The target was a TPM domain-containing protein from Croceicoccus.

Target sequence: MDPGDLVRHPLRHWRWFTLAFVLTAGFMLPWSGGAFRYTGEGGDKAEAVAANYGVERVVDPIGLFSPAETARLSDAVDAARARSDARFVVLTTRGLKGEAFNRFASRFHGGWERATGRNDAAIVFISPGDTLVGVSTGHDLPIRPSDAERDAIVDTMKPLAREGDFAGAALKGMEGIEALLAAARDGAPNGPDSGPDGIGEPAATDET

Starting minibinder sequence: MKAISKEELIEISWKAKIIYTLMPELSEKQKELAKKYFKVFFEIIIAVMKDDDEKIEEKLKELKKIFKKLMREIMG

Structure prediction before any mutation:
């Protein structure tokens, strides 16, 4: 490094300032385990999270998405919300500390309903500490995805997550939920004149 | 054209932060990959300070391979 470069460029060492800014901004994001480290006792915390996230598109306390990825995901969430009645939310966490995803999702949907008056969230969830990508939909939505339908969506998300493309995985999750919503509208025998009756896959269990 | 863009510098720094944040959840095998990521990441920072474009390009390729391997180990 030329000493003249140091004198001439102290205000123009953008590479250094960019790194310091990114590391500082990343560490200053709300990582508080309390806000986004969901626990089994955290009903009040789930409500607070849902209340804040009712207006936010991408809730990424661990900084899994870059600023550019966050912007892209936010635009995609807005577009998905405009195309359907589902309130799409992309949500990340470090890990669930042993809580099952379905229990976490149930608590999130409950807090969401308390904050907004409706159980209409569509969650796309990524938790690297649990080796988990997942989707969950609120019971006021006109779909009830089967395990197979949810697994199919997760199967489109996993290859991207394995490459570290978590934003792409989240987009695939939203795409999968939207496809189910569209199929429920288009595949129903009751065209636009009829109100929606339940989605085709019943929750009935076949025991063998 | 340049060995590393401002956007790419930001990207690898965000990935370093992600890995650092995940460290408590990583297995020992995953932690070894994470340490290798940080080592190569700092080698890139030093190369950027020295304007050593050949080293930057070489180490960026290595860093991307480490990150992909680590994400595959984490996400199964």

Every structure and binding outcome described here came from computation rather than experiment.

The binder edit S13F was flagged as making little difference to predicted affinity. In helix 1, serine had rested against target V22, and phenylalanine kept that contact while also reaching target G26 as the binder shifted. The extra surface brought no evident benefit, so the starting design remained the current lead.

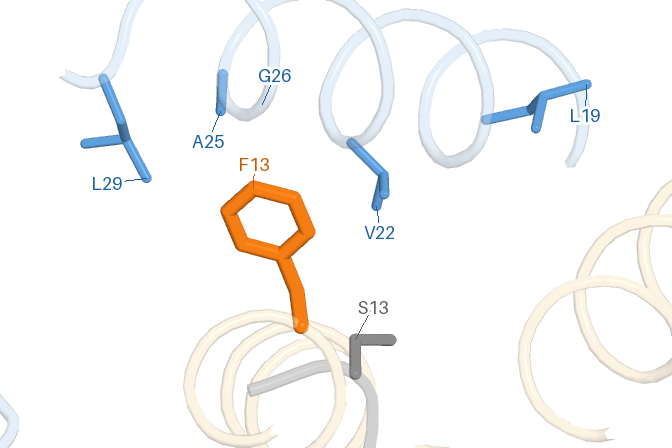
S13F near target V22 and G26, with the old side chain in gray, the new one in orange and target residues in blue. These views use one predicted model apiece and draw its polar contacts as dashes; the text goes by what most predictions agree on, which may be fewer bonds.

E25V merited a look because it improved predicted binding. The helix 1 glutamate had lain against target R94 and G129, and valine met the same loop residues in an adjusted pose. Glutamate had formed no salt bridge with the arginine, which suggested that compact nonpolar packing was more useful here than a negative charge. This mutant became the current lead.

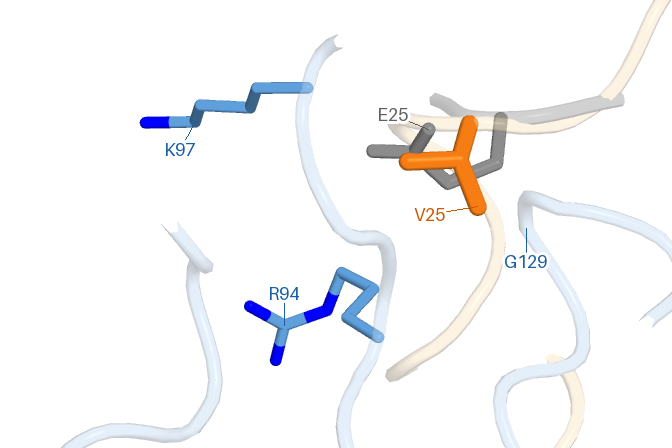
E25V beside target R94, K97 and G129.

With M71S swapped in, the binder was predicted to be far weaker. Methionine in helix 3 had spanned target E163, G164 and F166, whereas serine reached only E163. The binder moved and its Y20 met target W31, but this apparently could not replace a long hydrophobic side chain lying against an aromatic ring. The edit was dropped.

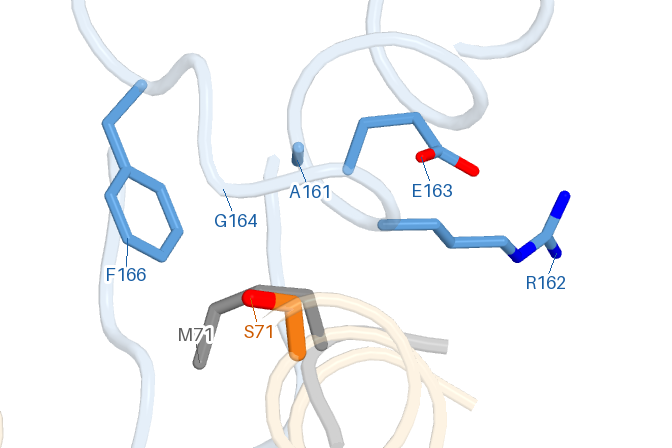
M71S with target E163, G164 and F166.

When introduced into the current lead, V25S sharply impaired predicted binding. Serine only grazed target R94 and G129, against which valine had fitted, and the shifted pose brought binder M49 onto target L19. A small polar group probably offered those loops too little surface, and valine was retained.

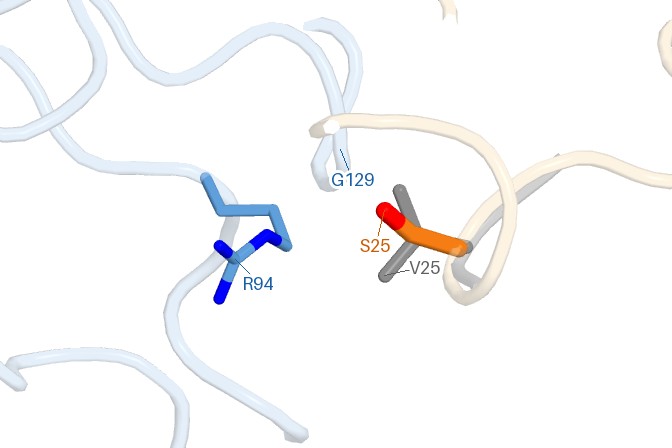
V25S next to target R94 and G129.

F67K drew a flag for a large predicted loss of affinity. The phenylalanine in helix 3 had covered target G164, while lysine instead made a hydrogen bond to the backbone of target E163. The pose changed, placing binder Y20 against target P30 and W31. Glycine leaves its backbone open to a flat partner, and losing that cover may have outweighed the new contacts. The current lead was unchanged.

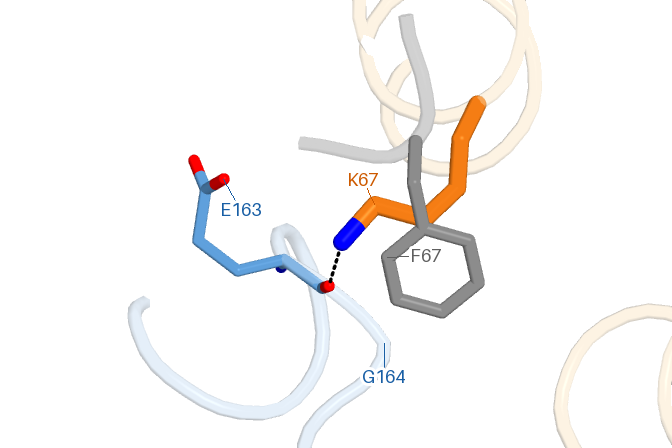
F67K alongside target E163 and G164.

K17R was of interest because it left predicted binding about where it had been. In the current lead, this helix 1 lysine only brushed target F27, I62 and G63. Arginine donated hydrogen bonds to the backbone of target G26 and G63 and leaned on G26 and L29, while a shift brought binder M49 against target L19. The cost of ordering and desolvating the arginine may have cancelled these additions, and lysine stayed.

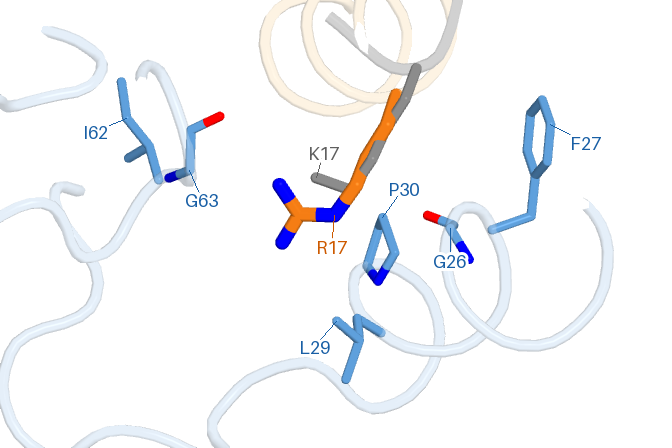
K17R among target G26, F27, L29, I62 and G63.

Swapping in I18A gave a binder that was predicted to be stronger. Both side chains touched target L64 from helix 1, but with alanine the binder settled differently. Its L22 reached target R94, and its E11 formed a hydrogen bond with target S66, though it also approached the like charge of target E69. Removing bulk plausibly let the helix seat more favorably. The mutant, carrying E25V and I18A, became the current lead.

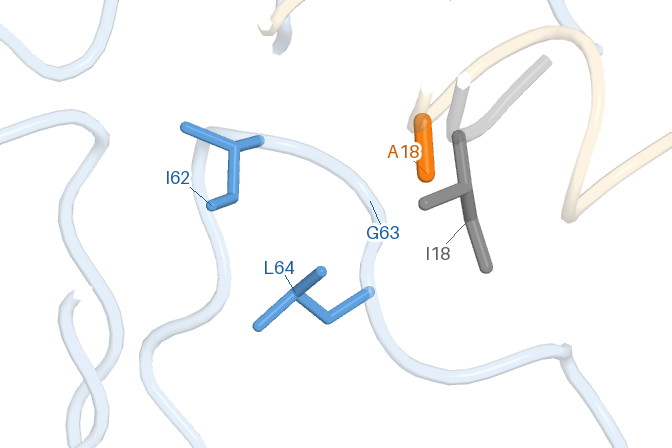
I18A near target I62, G63 and L64.

Placed in this binder, T21W had no appreciable effect on computed binding. The helix 1 threonine had contacted target I62, and tryptophan lay against target P30 instead, with the backbone hydrogen bond to target R94 preserved. Binder D51 gained a salt bridge with target R12, while binder K17 parted from target W31. These exchanges seemed to balance, and the edit was not kept.

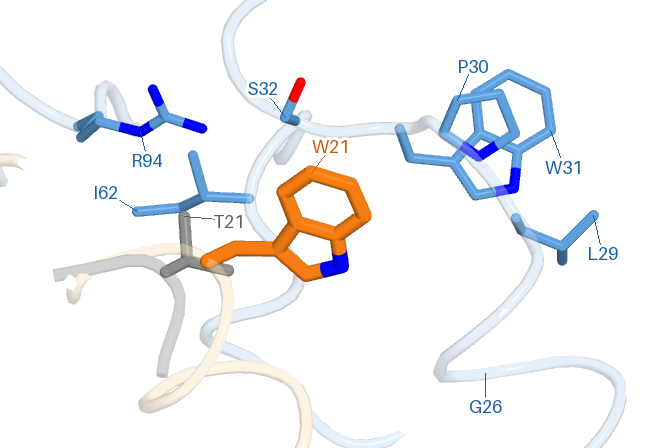
T21W with target P30, W31, I62 and R94.

The flag on M71R was a steep fall in predicted affinity. Methionine had fitted against target E163, G164 and F166, but the arginine mutant could not be placed reliably, so its contacts offered no explanation. Together with the serine result, this suggested that the site needed hydrophobic character as well as length. Methionine was retained.

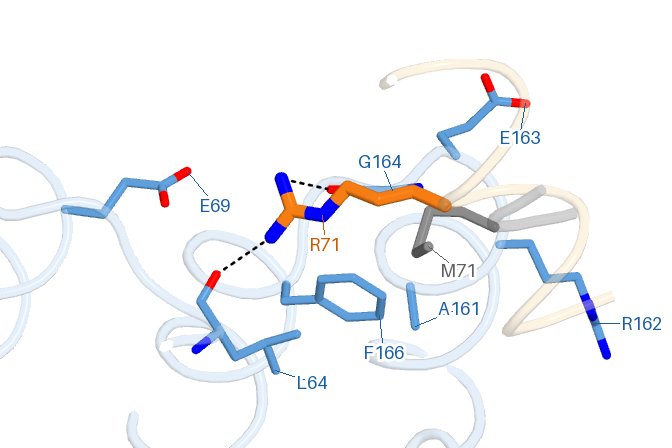
M71R in the vicinity of target E163, G164 and F166.

K68D deserved attention because it greatly weakened modelled binding. Lysine and aspartate alike made only glancing contact from helix 3 with target R162 and E163, and binder K17 lost its contact with target W31. Those changes hardly explained so large an effect, although reversing the charge near target E163 might have introduced repulsion. The edit was rejected.

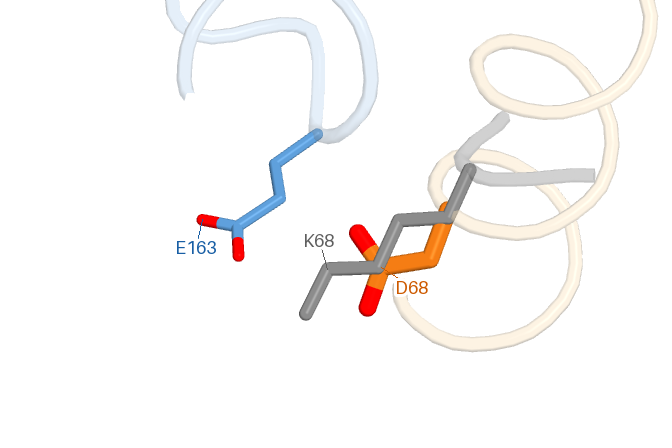
K68D beside target E163.

With K17R swapped in, now alongside I18A, the mutant was expected to bind much like the current lead. Here lysine had made a hydrogen bond to the backbone of target G26 and rested on target W31. Arginine traded these for contact with target L29, apparently an even exchange, and lysine again stayed.

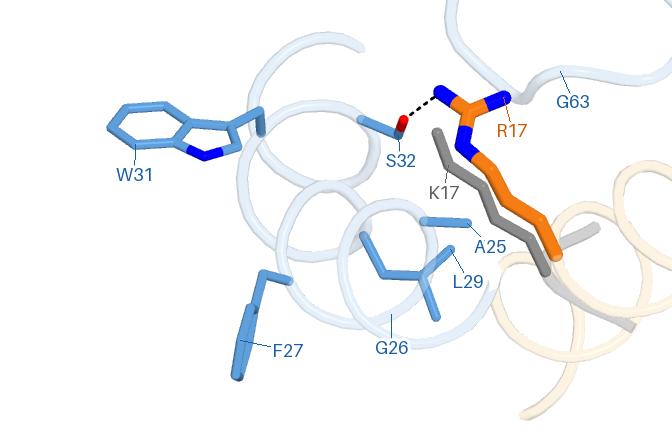
K17R with target G26, L29 and W31.

When introduced into helix 2, I45R impaired predicted binding. Isoleucine had nestled against target L19, whereas arginine scarcely reached target T18. As the pose moved, binder M49 switched from target W16 to target W14, and binder K17 from target W31 to L29. A charged group probably suited this hydrophobic stretch of target helix poorly, and isoleucine was kept.

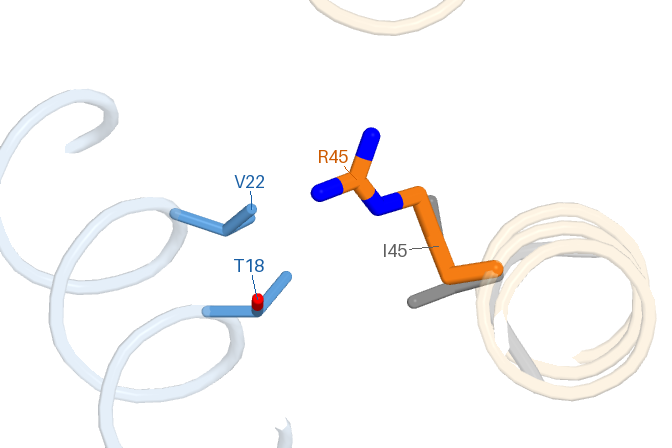
I45R near target T18 and V22, with the old binder laid onto the new pose.

D53A was flagged as roughly neutral for predicted affinity. Neither residue at this helix 3 position held a lasting contact with the target. Binder W14 gained a hydrogen bond to the backbone of target G63 without evident benefit, and the current lead stood.

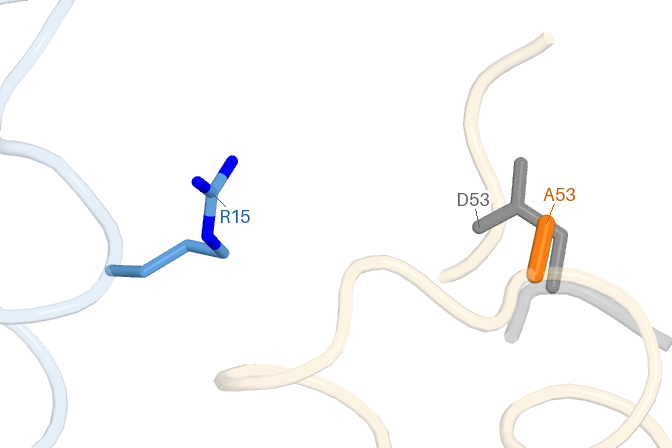
D53A shown with target R15.

D53E was worth noting because it, too, scarcely moved predicted binding. The longer acid still found no stable partner on the target, and the loss of contact between binder K17 and target W31 carried no apparent penalty. Aspartate remained.

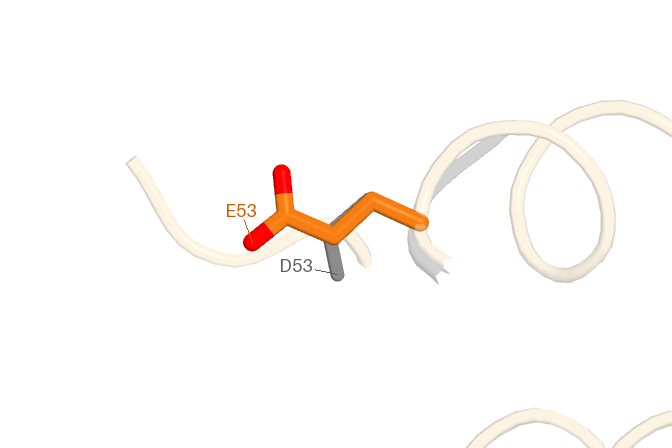
D53E, with the old binder laid onto the new pose and no target residue close enough to draw.

Once F67R was swapped in, the binder came out stronger in the prediction. Arginine preserved the packing that phenylalanine had made on target G164 and added a hydrogen bond to that residue's backbone, although binder K17 lost touch with target W31. The flat guanidinium group could plausibly both cover the glycine and bond to it. Lysine had not kept that cover, so positive charge alone seemed insufficient, though it had been tried before I18A was present. This mutant became the current lead.

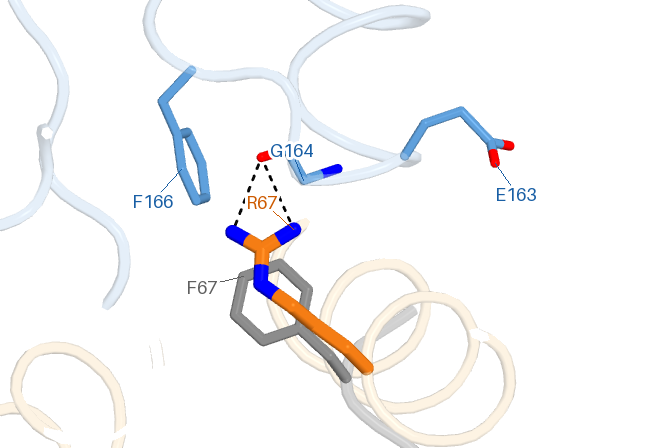
F67R beside target E163, G164 and F166.

Introduced into that design, R67S reduced predicted binding. Serine made no persistent target contact, giving up both the packing and the hydrogen bond at target G164. It was presumably too short to bridge the gap, and arginine was retained.

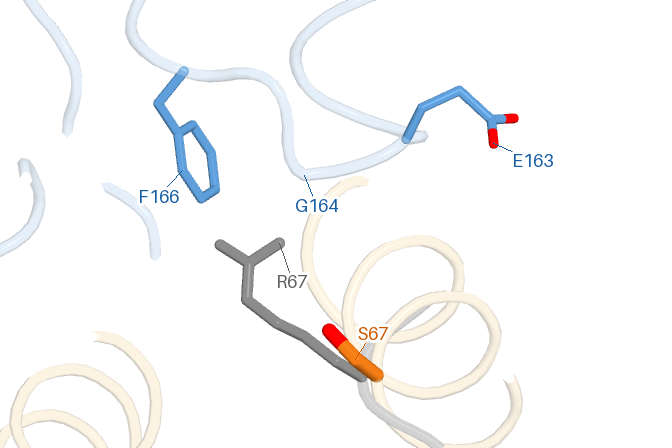
R67S near target E163, G164 and F166.

The best design overall combined I18A, E25V and F67R. It ranked far above the starting design in predicted binding, and its interface was modelled with confidence.

Final sequence: MKAISKEELIEISWKAKAIYTLMPVLSEKQKELAKKYFKVFFEIIIAVMKDDDEKIEEKLKELKKIRKKLMREIMG

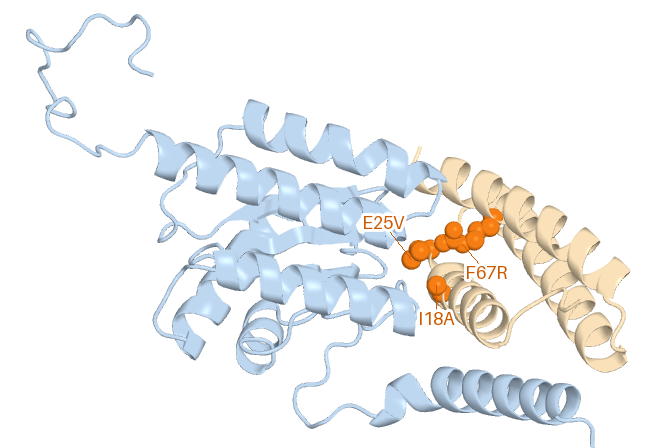
The whole final complex, with the target in pale blue, the binder in pale orange and the side chains changed by I18A, E25V and F67R as orange spheres.

The predictions favored a binder whose helix 3 closely covered the target surface from R162 to F166. Binder position 67 did best with arginine, which both lay against target G164 and bonded to its backbone, while lysine and serine fared poorly. Position 71 favored the long hydrophobic methionine over serine or arginine, and position 68 favored lysine over aspartate. Binder R72, I74, M75 and G76 extended this patch, with R72 forming a salt bridge to target E163, but none was tested by an edit.

Along helix 1, the predictions favored compact nonpolar side chains: alanine at 18 against target L64, and valine at 25 against target R94 and G129, where glutamate did less well and serine much worse. In helix 2, they preferred isoleucine to arginine at 45, facing target L19. Larger residues at binder positions 13, 17 and 21 offered no clear gain, and position 53 was indifferent to the changes tried. The edits to avoid, by these predictions, were those that put an acid at 68 or surrendered close packing at 25, 45, 67 or 71, even when new contacts appeared elsewhere.